A site built mostly from helices and rich in nonpolar side chains poses a problem of fit. A binder gains by shielding that surface from water, but it must do so without crowding it, leaving cavities, or burying polar groups that have no partner. Our target is a ribbon-helix-helix domain-containing protein from Elstera, possibly a single domain of it, and our binder is a nanobody. Every structure and every effect on binding described here comes from computation, not experiment.

Target sequence: MPTHPDTRPPRRASPLLSDSTLRCQTVRIGTRRTSLRLEPEMWDALETITRLTGRSLPQVMTDIDLYRQQSSLTSAVRVVILKFFRAAALDSAAPPTHWLDSAIRPPRATPPERQRA

Starting nanobody: QVQLVESGGGLVQAGGSLRLSCAASGSISDMDILGWYRQAPGKQRELVAVIILKIIILYADSVEGRSTISSDNAKNTVYLQLSSLKPEDTAVYYCNALRLSPSNPGALDNYWGQGTQVTVSS

Backbone model:
């Protein structure tokens, strides 16, 4: 049974997974704006973080940008999301603001091999 | 309220395998964290394996390479497959589900099962 995707001229033979699932939103960082492309699940995760911690998205993004050093903003955001929920899984009794602070500002070396996807 | 009920525990010989199941009384598709923890006698409860945001899986170092966590949203069930079992895996295994509360903004719904005993004989 033919479908119209096989006759569509602008589609590539294989999908670029990151392009097909990414959503672009403009975010405020301090006094500037920038575009950020993340999967819908990552945007949902950022919303969850803001509701749990009471921090606004601009506040969270400004702090991520401040501490990211040489990482791209997109990479730093994804790492913070992962670290936040990892902290929640490891110590669900701690306040969510603690999970966020530890995700943004690691005070010491964190063993990266303990996270697998 | 969501209730979690674990099953699949029991006595297993070292080197064997088992599959734990956690049946939820409601939807698990909106949980931010789904997973398994264990508590051996005299020890603190520890993470075994968790699914975060439906896409990120974390394993404790002690079970990495010999465990698999999965879920089936249609059956509202979370599974933990353990292989190459060791006496050190002896513990009560608990299912956990955690989400941002849909009814109380800023709060967490944190659900725990009753636990299932796993005993690994040498």
């Amino acid at each position: 049974m033919p479908t119209h995707p096989d006759t569509r001229p602008p589609r590539r033979a294989s999908p670029l997974l990151s392009d097909s699932t990414l959503r672009c939103q403009t975010v405020r960082i301090g006094t500037r704006r920038t575009s950020l492309r993340l999967e819908p699940e990552m945007w949902d995760a950022l919303e969850t973080i803001t509701r749990l911690t009471g921090r606004s998205l601009p506040q969270v993004m400004t702090d991520i940008d401040l501490y990211r050093q040489q990482s791209s903003l997109t990479s730093a955001v994804r790492v913070v999301i992962l670290k936040f929920f990892r902290a929640a899984a490891l110590d669900s009794a701690a306040p969510p603001t603690h999970w966020l602070d530890s995700a943004i500002r690691p005070p010491r070396a964190t063993p990266p091999e303990r996270q697998r996807a | 309220q969501v209730q979690l009920v674990e099953s699949g525990g029991g006595l297993v010989q070292a080197g064997g395998s088992l599959r734990l199941s956690c049946a939820a009384s409601g939807s698990i598709s909106d949980m931010d964290i789904l997973g398994w923890y264990r508590q051996a006698p005299g020890k603190q409860r520890e993470l075994v394996a968790v699914i975060i945001l439906k896409i990120i899986i974390l394993y404790a170092d002690s079970v990495e390479g010999r465990s698999t966590i999965s879920s089936d949203n249609a059956k509202n069930t979370v599974y933990l497959q353990l292989s190459s079992l060791k006496p050190e895996d002896t513990a009560v295994y608990y299912c956990n589900a955690l989400r941002l509360s849909p009814s109380n903004p800023g709060a967490l719904d944190n659900y725990w099962g009753q636990g299932t005993q796993v005993t690994v004989s040498s």

Numbering runs sequentially along each chain, without any antibody scheme. At the outset, the binder's Ile33 in CDR1 and Ile52 and Leu53 in CDR2 gather around target Phe85. From CDR3, Leu100 lies against target Thr48, Arg51 and Leu52, while framework Tyr37 hydrogen-bonds to the backbone of target Ala89. All substitutions are in the binder. Each mutant is made from, and compared with, the template, meaning the best design so far.

Mutant I52Y/L108F; predicted target binding is sharply diminished. In the template, Ile52 rests on target Phe85, and Leu108 in CDR3 meets target Leu52 and Trp99. The mutant has no reliable docking geometry. Aromatic rings are larger and less adaptable than these aliphatic groups, so either might fit poorly.

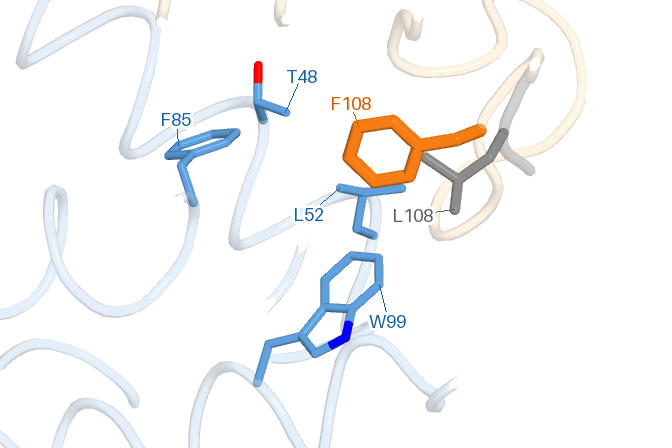
L108F, overlaid on the template's pose near target Leu52 and Trp99, with the old side chain gray, the new one orange and target residues blue. The close-ups each come from a single predicted structure, whose polar contacts are dashed; the text goes by what most predictions agree on, which may be fewer bonds.

I'd call D32K/I52W a predicted loser for binding the target. Trp52 keeps target Phe85 and reaches Ala45, while Lys32 in CDR1, like the aspartate before it, only skims the surface. The binder shifts, separating its Ile33 from target Ala88 and its Leu100 from target Arg51. A contact gained locally can come with losses elsewhere.

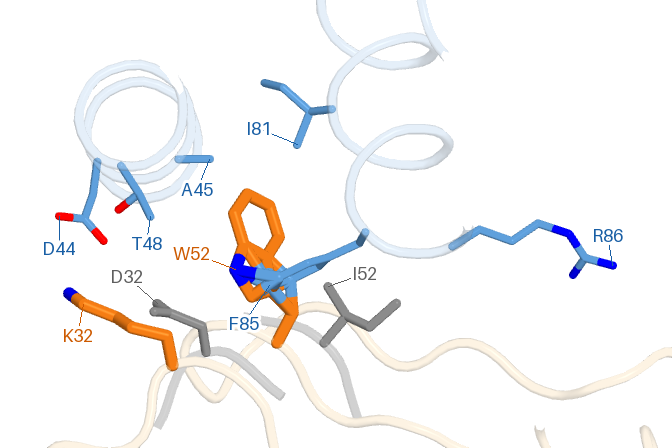
I52W and D32K among target Asp44, Ala45, Thr48 and Phe85.

With I33V and N110S in place, the modelled binder appears to underperform the template badly. Ile33 spans target Phe85, Ala88 and Ala89; valine, one carbon shorter, keeps only Phe85. The binder moves, bringing its Leu98 onto target Ala88. CDR3 position 110 grazes target Ser92 either way, so lost coverage at 33 is the likelier cause.

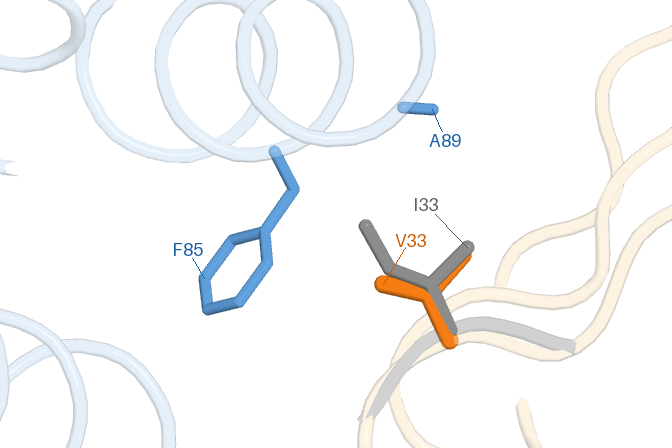
I33V beside target Phe85 and Ala89, with the old binder overlaid on the new pose.

Mutant D32H/A107L; predicted target binding is preserved. In a shifted pose, His32 hydrogen-bonds to target Thr48 and lies against Thr48 and Phe85, which Asp32 only brushed. CDR3 position 107 stays at the margin of target Leu52. Notice that a new hydrogen bond need not bring a net gain, perhaps because it replaces bonds to water. We keep the template.

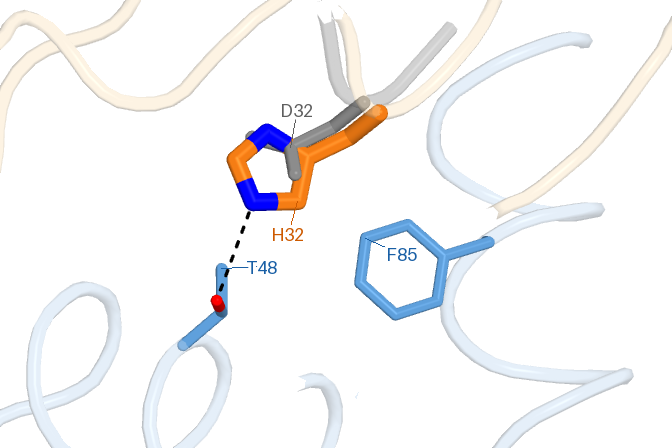
D32H next to target Thr48 and Phe85.

I'd call L58V/A107Q a heavy loser for predicted binding. Leu58 in CDR2 leans on target Arg86, whose side chain offers a hydrocarbon stem as well as a charge, whereas Ala107 hardly reaches target Leu52. The mutant yields no trustworthy pose. Valine may be too short to replace leucine, although the glutamine could also contribute.

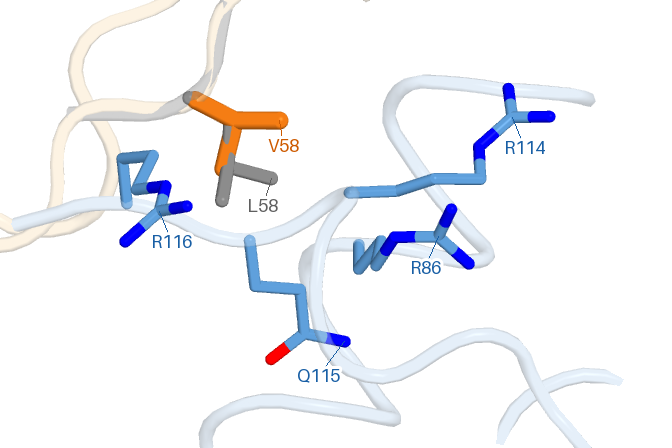
L58V overlaid on the template's pose, near target Arg86, Arg114 and Arg116.

With L58R and L108G in place, the binder is predicted to fall far below the template, and its placement becomes uncertain. Both substitutions are plausible liabilities. One puts a positive charge where leucine met target Arg86, and the other removes the side chain that covered target Leu52 and Trp99.

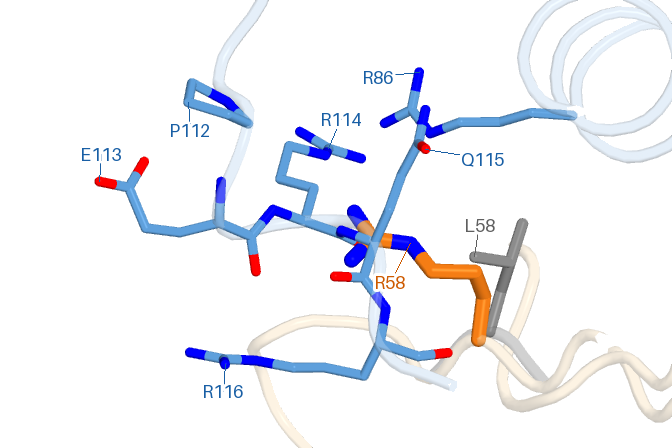
L58R overlaid on the template's pose, near target Arg86, Glu113 and Arg114.

Mutant I52R/I57Y; computed target binding is greatly diminished, with no dependable pose. Ile57 in CDR2 has no stable contact to lose, so suspicion falls on position 52. Arginine can stack on aromatic rings, but replacing isoleucine against target Phe85 may require a costly loss of water around its charge.

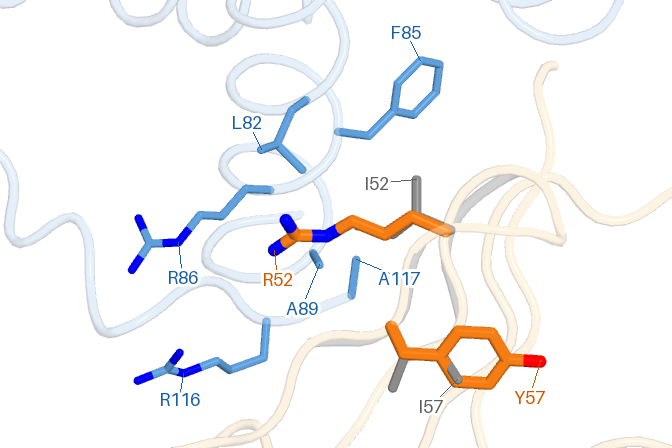
I52R and I57Y overlaid on the template's pose, near target Leu82, Phe85 and Arg86.

I'd call M31F/P102S neutral for predicted binding. Neither position 31 in CDR1 nor 102 in CDR3 holds a steady contact with the target, before or after. The pose moves, but the added ring finds no lasting partner, and the template stands.

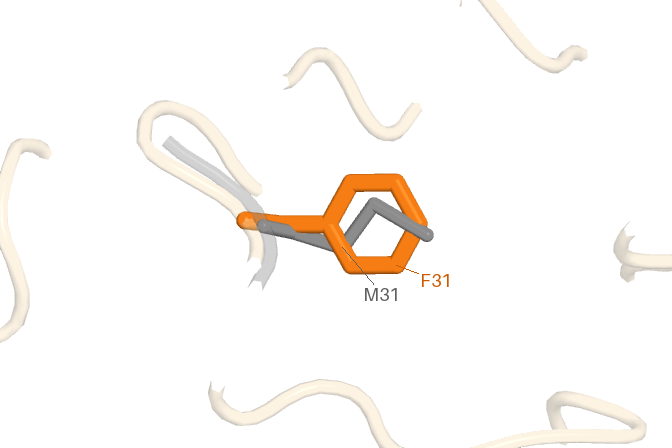
M31F, with no target residue close enough to draw.

With I52F and L58I in place, the binder appears much weaker than the template in the prediction, and no convincing complex emerges. The original residues meet target Phe85 and Arg86, respectively. Both replacements are hydrophobic, and isoleucine is even an isomer of leucine, branching nearer the backbone. We can infer that shape matters here as well as hydrophobicity.

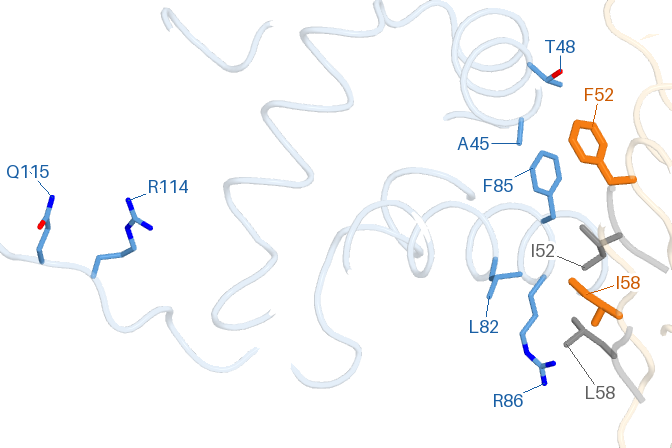
I52F and L58I with target Leu82, Phe85 and Arg86.

Mutant L58Q/Y59W; predicted target binding is severely diminished. Glutamine puts a polar amide where leucine touched target Arg86, while Tyr59 in CDR2 has no persistent target contact. Without a credible pose we cannot trace the damage, but position 58 is again involved.

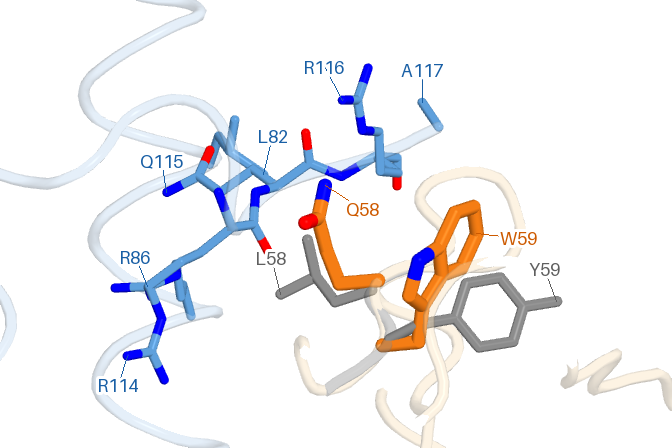
L58Q and Y59W overlaid on the template's pose, near target Leu82, Arg86 and Arg116.

I'd call I52W/A107K a loser for predicted binding, by a wide margin. Trp52 still gave a defined complex when paired with Lys32, but here it does not. Its bulk at target Phe85 may be compounded by a new charge near target Leu52, which Ala107 only grazed.

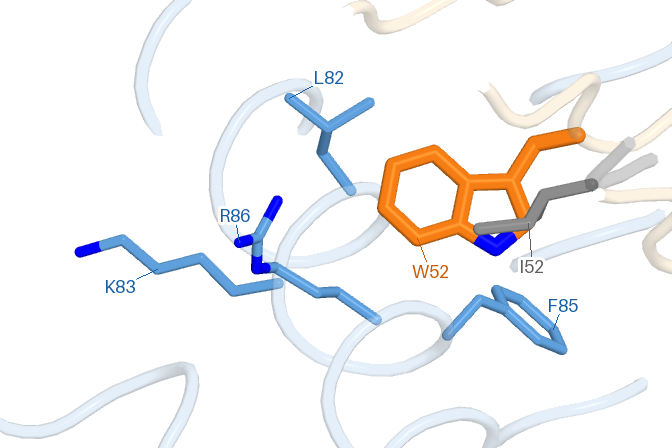
I52W among target Leu82, Lys83, Phe85 and Arg86.

With I56N and L108V in place, the binder is predicted to outbind the template. Asn56 in CDR2 keeps isoleucine's contact with target Leu82, while Val108 lets go of target Trp99 and only brushes Leu52. As the pose shifts, binder Leu100 trades its packing on target Thr48 and Arg51 for Phe85, and binder Leu53 leaves target Ala45. These contacts do not readily explain the gain. This mutant becomes the template.

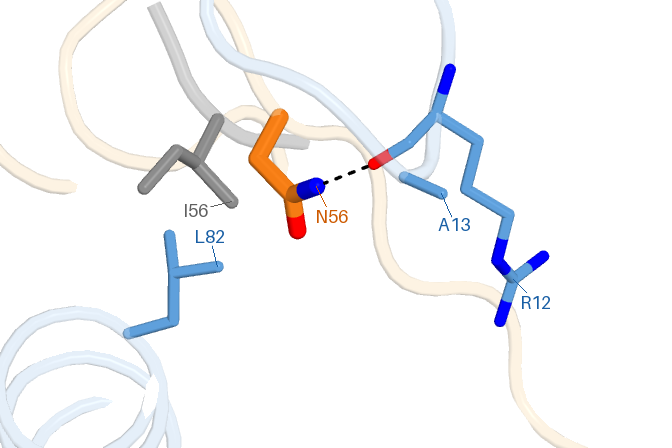
I56N near target Arg12, Ala13 and Leu82.

Mutant L53A/L100Y; predicted target binding is strongly diminished, and the pose is unresolved. In the template both leucines touch target Phe85, and Leu100 also meets target Leu52 and Trp99 and makes a backbone hydrogen bond to Arg51. Alanine removes nonpolar surface while tyrosine adds bulk, and this pair cannot tell us which matters.

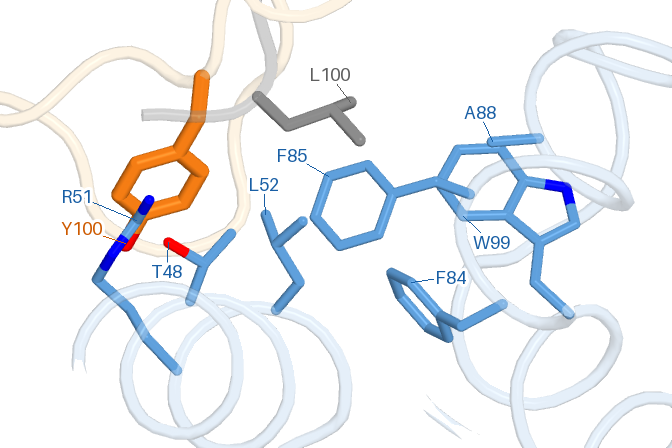
L100Y overlaid on the template's pose, near target Arg51, Leu52, Phe85 and Trp99.

I'd call I52P/G106E a decided loser for predicted binding. Ile52 now touches both target Phe85 and Arg86, and Gly106 in CDR3 sits at the fringe of target Arg51. No well-defined complex survives. Proline could distort CDR2, and replacing glycine could restrict CDR3, whatever attraction glutamate might have for the arginine.

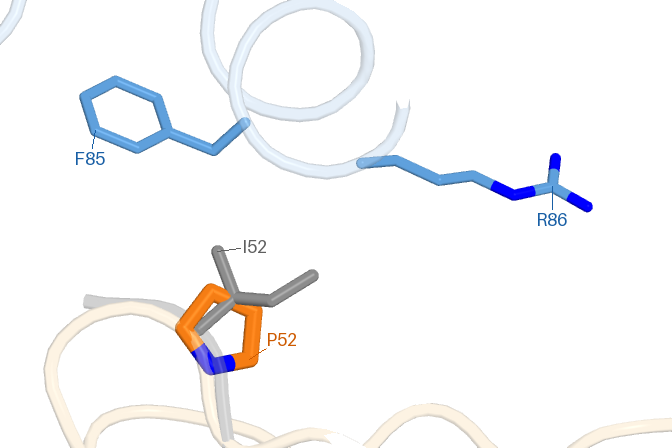
I52P overlaid on the template's pose, beside target Phe85 and Arg86.

With L98K and V108L in place, the modelled binder appears to outbind the template. The restored Leu108 again covers target Leu52 and Trp99. Binder Leu53 regains target Ala45, and binder Leu100 returns from target Phe85 to Thr48 and Arg51. Lys98 in CDR3, like the leucine it replaces, only skirts target Ala88 and Ser92. Recovered packing is a reasonable explanation, though lysine may share the credit. We adopt this template, which carries I56N and L98K relative to the start.

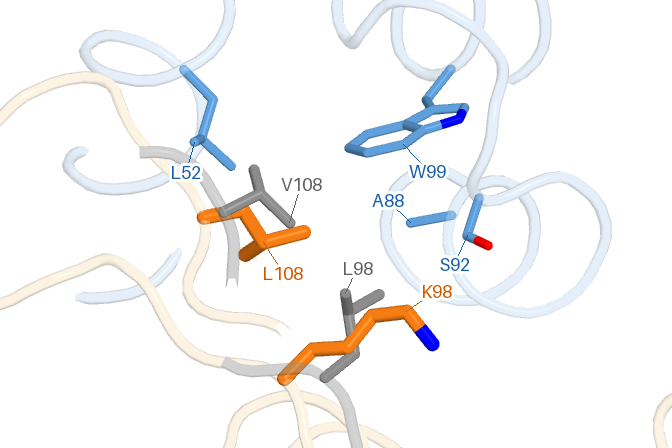
V108L and L98K with target Leu52, Ala88, Ser92 and Trp99.

Mutant I52Y/L53G; computed target binding is markedly diminished. Tyr52 keeps target Phe85 but loses Arg86. Gly53 gives up target Ala45 and Phe85 and merely grazes Glu41. The binder resettles, with its Tyr37 against target Ala89 and its Ile55 against Glu41, but its Asp32 leaves target Phe85 and its Leu58 leaves Leu90. Thinner coverage of Phe85 may be the main cost.

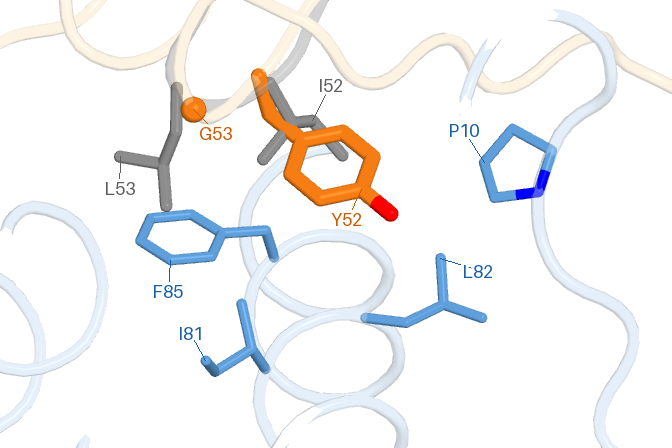
I52Y and L53G near target Ile81, Leu82 and Phe85, with the old binder overlaid on the new pose.

I'd call I52D/L100H a major loser for predicted binding, and it has no assured pose. Aspartate might seem suited to target Arg86, but it would also sit against Phe85, where burying a carboxylate is probably expensive. Histidine meanwhile adds polarity where leucine lay on target Thr48, Arg51 and Leu52.

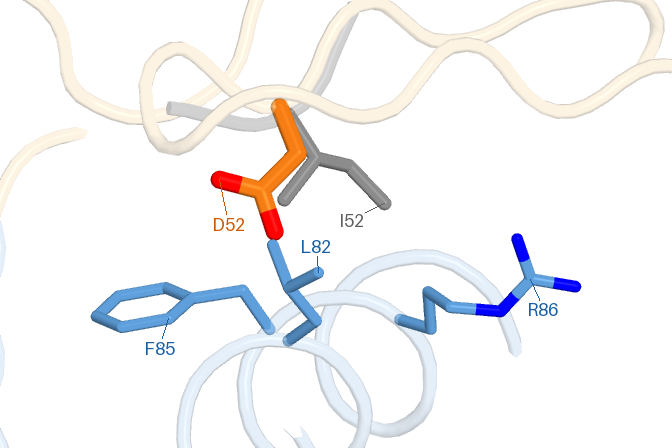
I52D overlaid on the template's pose, near target Leu82, Phe85 and Arg86.

With L53P and L58E in place, the binder is expected to trail the template by a long way, and it cannot be placed reliably. Proline constrains the backbone where leucine reached target Ala45 and Phe85. Glutamate could in principle pair with target Arg86, but it removes a leucine that also touches target Leu90.

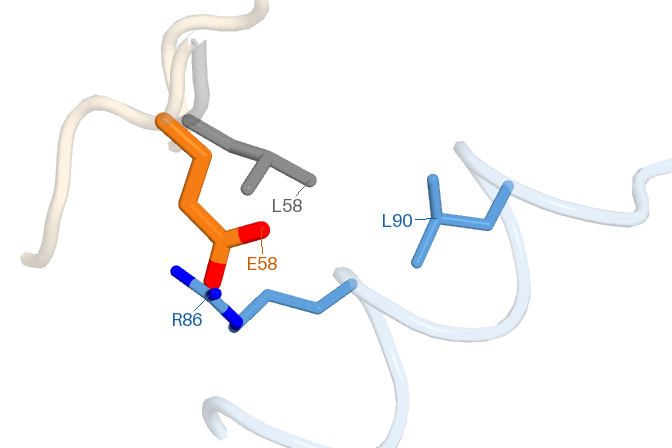
L58E overlaid on the template's pose, beside target Arg86 and Leu90.

Mutant L100Y/G106R; predicted target binding is enhanced. Tyr100 keeps leucine's partners, target Thr48, Arg51 and Leu52, and offers them a broader face. Where Gly106 only skimmed target Arg51 and Leu52, arginine extends that light contact to Thr53, Gly54 and Pro96. Neither substitution is isolated, but tyrosine evidently can fit at 100, which casts suspicion on L53A in the earlier pairing, although the template then differed. Both substitutions are kept.

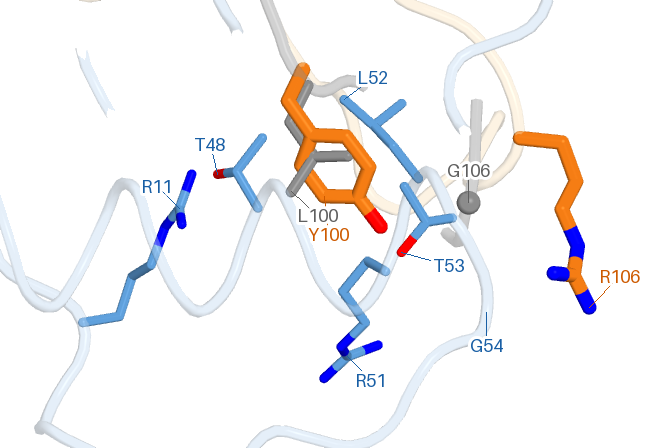
L100Y and G106R with target Thr48, Arg51, Leu52, Thr53 and Gly54.

This mutant is the best design overall. It carries I56N, L98K, L100Y and G106R, has a confidently modelled interface, and is predicted to bind far better than the starting nanobody.

Final nanobody: QVQLVESGGGLVQAGGSLRLSCAASGSISDMDILGWYRQAPGKQRELVAVIILKINILYADSVEGRSTISSDNAKNTVYLQLSSLKPEDTAVYYCNAKRYSPSNPRALDNYWGQGTQVTVSS

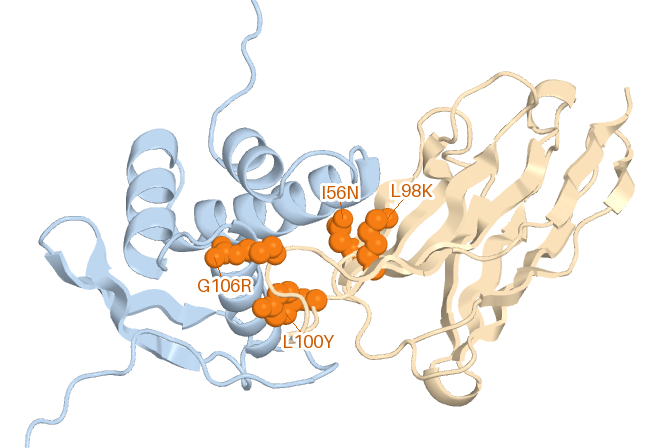
The final complex, with the target pale blue, the binder pale orange and side chains that differ from the start as orange spheres.

What does this target want? The predictions favor aliphatic side chains around its Phe85 and Arg86: binder Ile33, which also covers target Ala88 and Ala89, together with Ile52, Leu53 and Leu58. In the binder's framework, Tyr37 bonds to the backbone of target Ala89, and Leu47 meets target Ala89 and Leu90, though neither was varied. On the CDR3 side, the predictions favor tyrosine at 100, with leucine also serviceable, against target Thr48, Arg51 and Leu52, and leucine at 108 against target Leu52 and Trp99. Polar residues find room at binder positions 56, 98 and 106, as Asn, Lys and Arg.

The predictions disfavor shortening binder positions 33 or 53, putting aromatics, charges or proline at 52, and replacing Leu58, even with close relatives or an acid that might pair with target Arg86. Because substitutions came in pairs, these are inferences, firmest at 52, 53 and 58, where every mutant tried is predicted to bind worse.